Reading a nanobody interface on a STAS/SEC14 domain protein

The starting design is a nanobody modelled against the N-terminal strands and nearby loops of a STAS/SEC14 domain-containing protein from Paenibacillaceae. All structures here are predicted, and every change in binding is a model's assessment of them rather than a measurement.

Target sequence: MLYFESKHGVVSWDENLQSVLVEWKGFAYGEEFKSILLQGAELLKQMGGSRVLMDTRQGSAIKAEDKTWIGEFFVRRAYESGLRRLAMLEPASMVAKLSVTRTVSGLGSLPYLQENFTDWDEAVEWLSVTPKPALAIS

Starting nanobody: QVQLVESGGGLVQAGGSLRLSCAASGFTSGNTSIAWFRRAPGKEREFVAAINLNSGNTFYTDSVKGRFTISRDHAKNTVSLQMNSLRPEDTAVYYCATKKPRSIRAYWGQGTRVTVSA

Predicted structure:
Amino acid sequence: MLYFESKHGVVSWDENLQSVLVEWKGFAYGEEFKSILLQGAELLKQMGGSRVLMDTRQGSAIKAEDKTWIGEFFVRRAYESGLRRLAMLEPASMVAKLSVTRTVSGLGSLPYLQENFTDWDEAVEWLSVTPKPALAIS
Amino acid sequence: QVQLVESGGGLVQAGGSLRLSCAASGFTSGNTSIAWFRRAPGKEREFVAAINLNSGNTFYTDSVKGRFTISRDHAKNTVSLQMNSLRPEDTAVYYCATKKPRSIRAYWGQGTRVTVSA
């Protein structure tokens, strides 16, 4: 289910994975970078999900100001939106891979599980280990 | 090749109703959902509603819940958006869109204009 598209990112819901997919293309930064992630968190909340597949294989490095914003704001926002399990497909570019790896390492202790992968099927398999989240009680 | 064609736009008075249709073709077994978006003058496109073509599950943005209904017609291979209790704020070009699984490409129709007069 397509939910949001910008120049450098696409946010969707995969019903088979019961997960938000966040797919990156090229170099997103500033307001676009924030919008892609915030749309992903909002979709997760509205679907009552707990799982994100972050596909950065076609993505680029993370700008320094955006790394700060992830640590100071987005991690908490994502947890509050229901995030418990995040699989990251690492960038193909070595420079982008190093940038993403350093960003993740620099976050310290996370309130959710996060693992990095190079292989789609391994990422999906790991992401599917937890039970499906309960729907909201009406 | 995925093709999406919207129809049913027009001019309607506030409080009125309108039914949009999305004709979809070129889908493979992997295509799973159609979404409606809208773009008001001077604004970005925003998500409105979606339906999963396999499960029939629906999803709505908050501003249209209770007023809009998304449905599919298996016989016609179309997705419809029934818009009730229309407001001037619903004035926009309405697009249907889809995304293939495991692809970062989205497919968009040409759009159909909806104008809600006071």

Numbering runs sequentially along each chain, not by an antibody scheme. The nanobody's S33, F37, F47, A50, A106 and W108 gather around target M1, L2 and Y3, and W108 also hydrogen bonds to target E5. In CDR2, N52, S55 and N57 hydrogen bond to target E15, while F59 rests on target M1, Q46 and M47. In CDR3, K99 forms a salt bridge with target E23, I104 lies against target E23 and K25, and R102 meets target W120. All mutations are in the nanobody, and each mutant is built on and compared with the best design so far.

What do S29P and T32P do in CDR1? Computed binding goes down. Neither position holds a steady target contact before or after, but R102 leaves target W120 and the A106 backbone gains a hydrogen bond to target E5. Prolines restrict the backbone, so the cost may arise indirectly through loop shape.

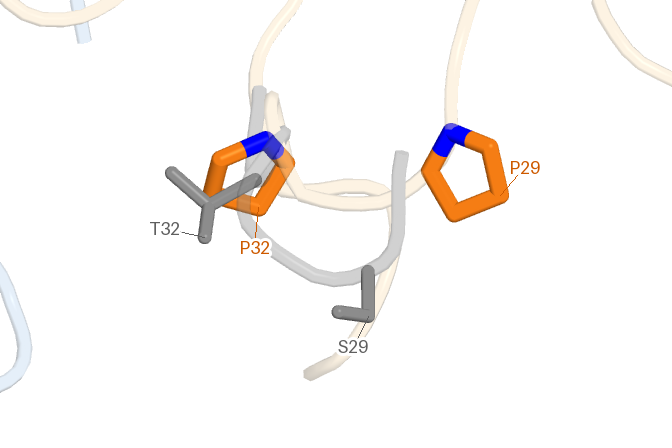
S29P and T32P, with old side chains gray and new ones orange; target residues, blue in close-ups, are too distant to appear here. Throughout, dashed lines are the polar contacts of just the one model drawn; the discussion ignores those that don't recur across predictions.

How do K99H and S103R fare in CDR3? The mutant ranks far lower and cannot be placed reliably on the target. K99 had touched target V10 and paired with target E23, which S103 only grazed. Histidine is shorter and mostly neutral, so it probably forfeits the salt bridge, though the arginine may share the blame.

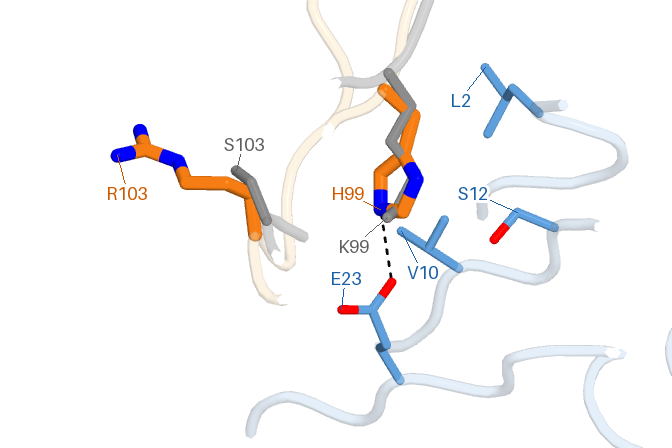
K99H and S103R with target L2, V10, S12 and E23.

What follows from A106N in CDR3? It is expected to reduce affinity sharply, and no dependable binding arrangement emerges. The alanine's methyl group sat against target L2, a hydrophobic neighbor that may suit a polar amide poorly.

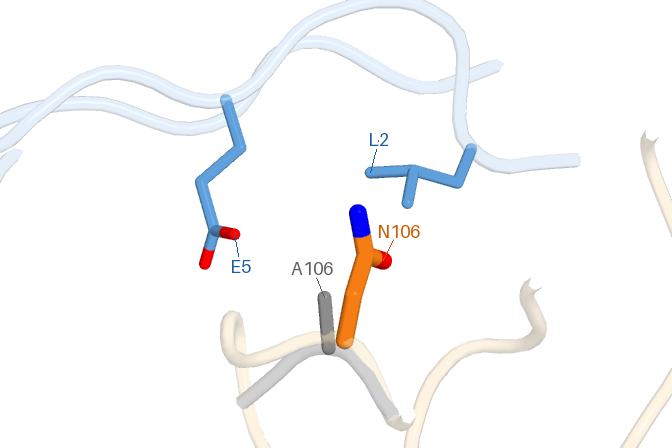
A106N laid onto the earlier design's pose, with target L2 and E5.

How does N57K play out in CDR2? It comes out behind in the prediction. Lysine turns a hydrogen bond with target E15 into a salt bridge, but N52 and S55 lose their hold on that glutamate. The charge pair apparently does not repay the loss of the surrounding network.

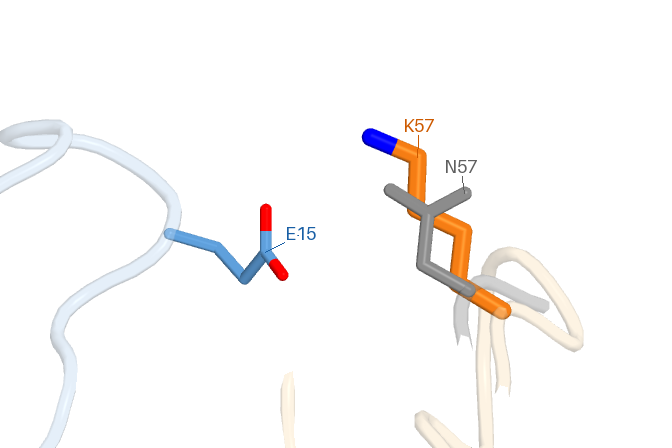
N57K beside target E15.

What about S103K with A106M? This pair is far inferior by the score, and its position on the target is uncertain. Previously S103 skimmed target E23 and A106 touched target L2. Methionine may be too long for that space, but its effect cannot be separated from the lysine's.

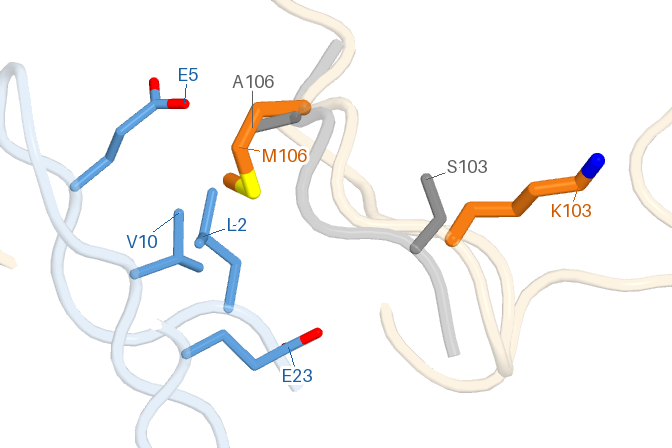
A106M and S103K laid onto the earlier design's pose, with target L2, E5, V10 and E23.

What happens with A35Y in CDR1 and F59S in CDR2? Computed binding falls steeply, leaving no trustworthy model of the complex. A35 was only just within reach of target L2, while F59 covered target M1, Q46 and M47. Crowding by the tyrosine, loss of the phenyl ring, or both could be responsible.

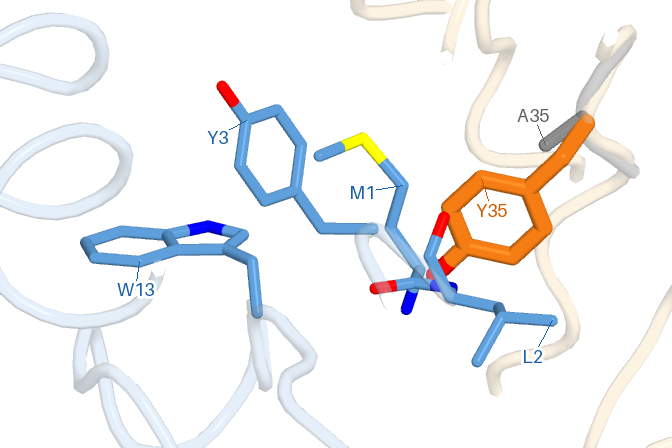
A35Y laid onto the earlier design's pose, with target M1, L2, Y3 and W13.

Where does S55K land? It ranks about level, so the starting design is kept. A salt bridge to target E15 replaces the serine's hydrogen bond, while N52 loses contact with the same glutamate. Gain and loss seem to cancel.

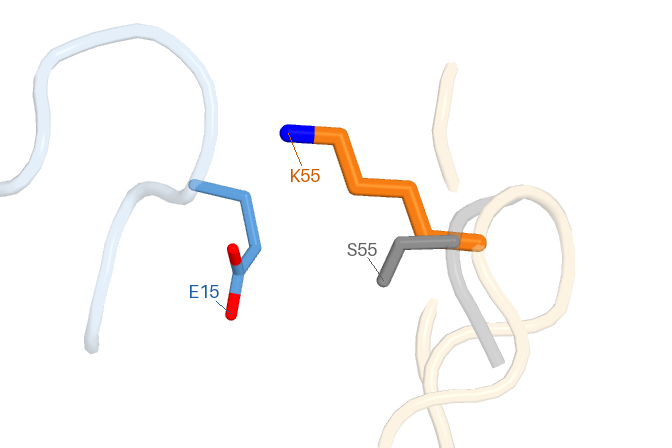
S55K beside target E15.

What is the effect of R102D with I104R? The mutant falls far behind in the prediction, with no clear docking position. R102 had leaned on target W120, and I104 on target E23 and K25. Aspartate offers little surface to a tryptophan, and arginine might be repelled by target K25, so either change could contribute.

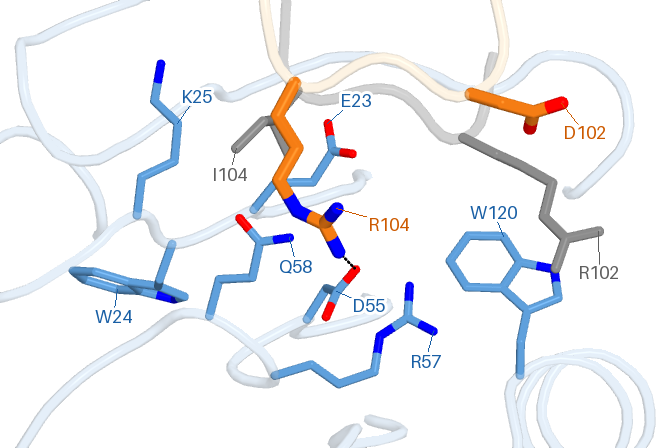
I104R and R102D with nearby target residues, including E23, W24, K25 and W120.

How do G30S and F59Y perform? Computed binding goes up greatly, and this becomes the best design so far. Position 30, in CDR1, has no lasting target contact in either form. Y59 stays on target M1 and M47, leaves target Q46, and now touches and hydrogen bonds to target E15, while N52 loses its own bond there. The added hydroxyl plausibly lets one ring serve both hydrophobic and polar neighbors, although a contribution from G30S cannot be excluded. Both mutations carry forward.

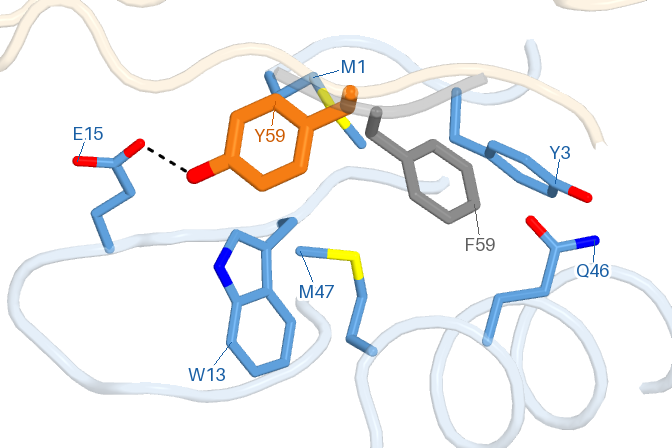
F59Y with target M1, Y3, W13, E15, Q46 and M47.

What does A106V do? It is expected to enhance affinity, and it joins the best design so far. Valine keeps the contact with target L2 and extends to target E5 and V10. Elsewhere, Y59 reaches target W13 and the I104 backbone hydrogen bonds to target E23. A compact, branched, nonpolar group seems to fill this spot in a way that polar asparagine cannot.

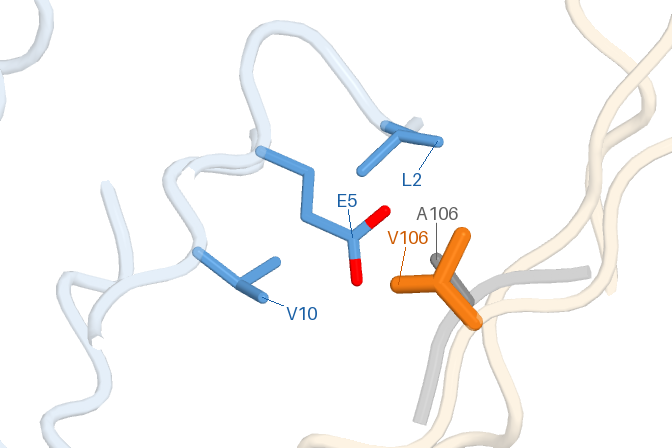
A106V with target L2, E5 and V10.

What comes of K99A with R102S? The result is much inferior by the score. A99 gives up target V10 and the salt bridge to target E23, and S102 only brushes target E23 and W120. The nanobody's S33 and I104 also lose packing. New links from R45 to target E5 and from N52 to target E15 apparently cannot replace what the long, basic side chains supplied together.

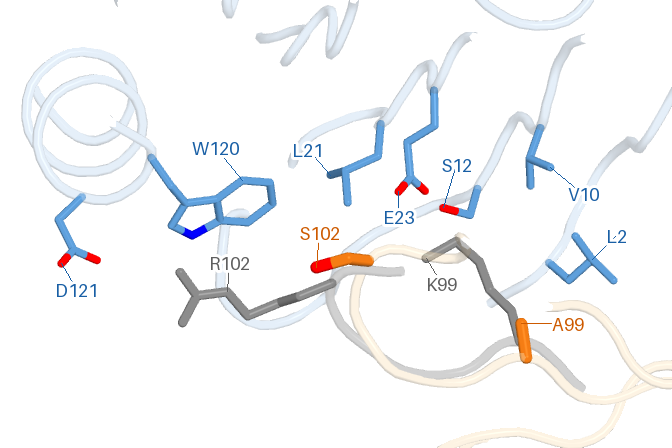
K99A and R102S with nearby target residues, including V10, E23 and W120.

How does A50M in CDR2 compare? It ranks far lower, and the model finds no convincing way to seat it. Alanine already touches target M1, so a much longer side chain probably has no room.

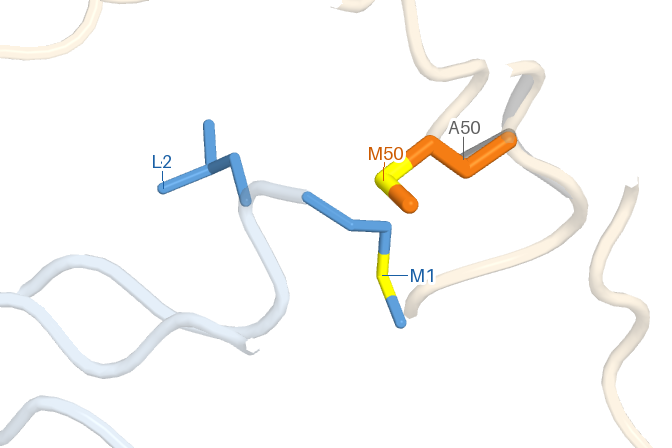
A50M laid onto the earlier design's pose, with target M1 and L2.

What changes with S33L in CDR1? Computed binding drops a long way. Leucine touches target M1 as serine did, but the nanobody shifts, losing the I104 backbone bond to target E23 and the contact of W108 with target L2. The extra bulk may lever the other contacts apart.

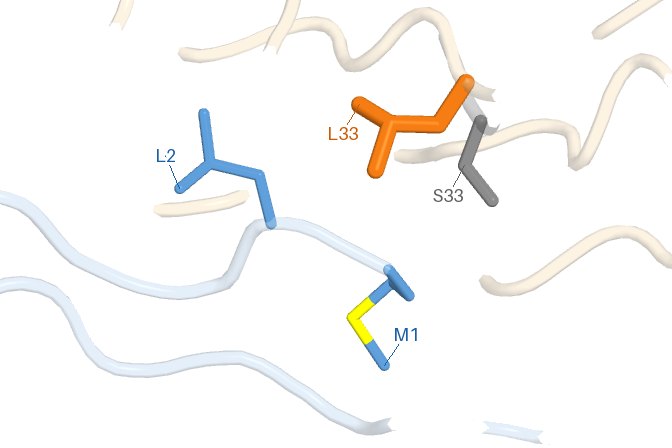
S33L with target M1 and L2.

How do R102A and V106L turn out? Together they are expected to reduce affinity severely, and the nanobody's placement becomes uncertain. Before the change, R102 rests on target W120 and V106 fits among target L2, E5 and V10. Alanine may be too short to reach the tryptophan and leucine may overfill the valine's space, but the two effects cannot be told apart.

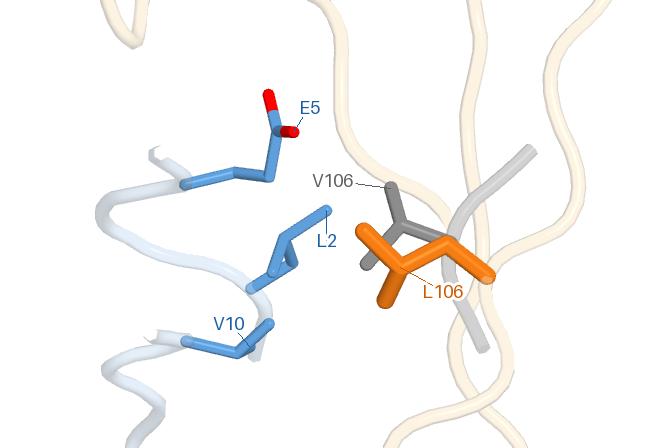
V106L with target L2, E5 and V10.

Where does N57Y leave the design? Behind in the prediction. Asparagine both lies against target E15 and hydrogen bonds to it, whereas tyrosine hardly meets it, although N52 regains its bond. Taken with N57K, this suggests that a short amide fits here better than a larger side chain.

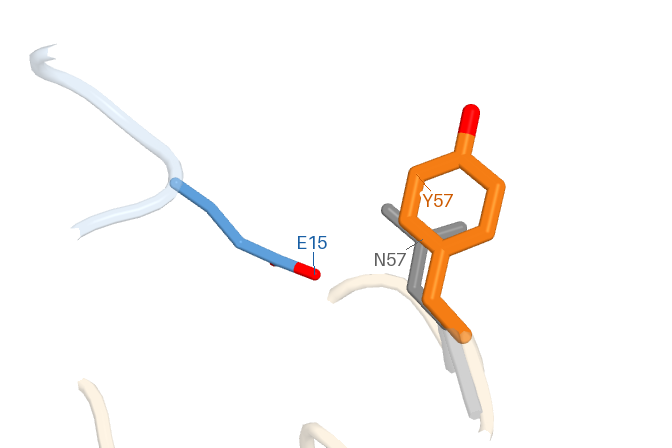
N57Y beside target E15.

What results from Y59R? The mutant ranks far lower. Tyrosine spans target M1, W13, E15 and M47 and hydrogen bonds to the glutamate, while arginine touches only target Y3 and M47. Framework residue F47 also leaves target M1, though N52 recovers its bond to target E15. This largely hydrophobic patch seems to prefer a ring to a flexible, charged chain.

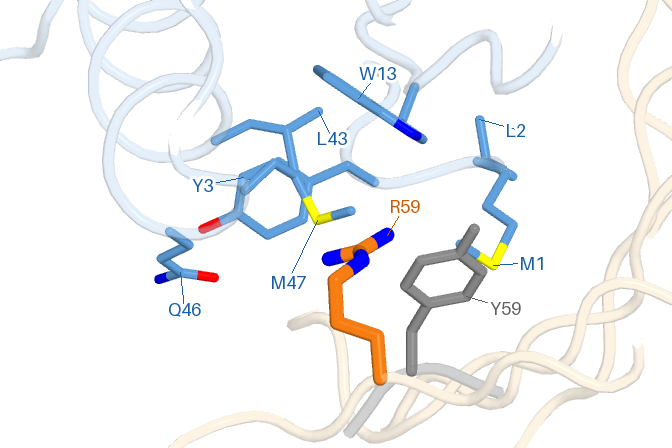
Y59R with nearby target residues, including M1, Y3, W13 and M47.

The best design overall carries G30S, F59Y and A106V. It ranks far higher than the start, and its interface is predicted with confidence.

Final nanobody: QVQLVESGGGLVQAGGSLRLSCAASGFTSSNTSIAWFRRAPGKEREFVAAINLNSGNTYYTDSVKGRFTISRDHAKNTVSLQMNSLRPEDTAVYYCATKKPRSIRVYWGQGTRVTVSA

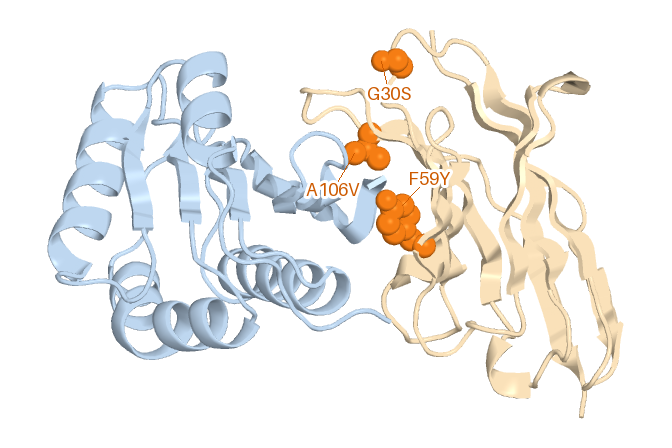
The whole final complex, with the target pale blue, the nanobody pale orange, and the side chains changed by G30S, F59Y and A106V as orange spheres.

The predictions favor a binder that covers target M1, L2 and Y3 with the framework aromatics F37, F47 and W108, although no mutant tests those three. Beside them, they favor small side chains at positions 33 and 50, a tyrosine at 59 that bridges target M1 and E15, and a compact valine at 106. A short amide at 57 suits target E15, and lysine at 55 or 57 brings no computed gain despite forming a salt bridge.

In CDR3, the predictions favor keeping K99 paired with target E23, R102 on target W120 and I104 along target E23 to K25, though that evidence comes only from double mutants. They argue against bulk at 33 or 50, a polar or longer side chain at 106, removing the ring at 59, and paired prolines in CDR1.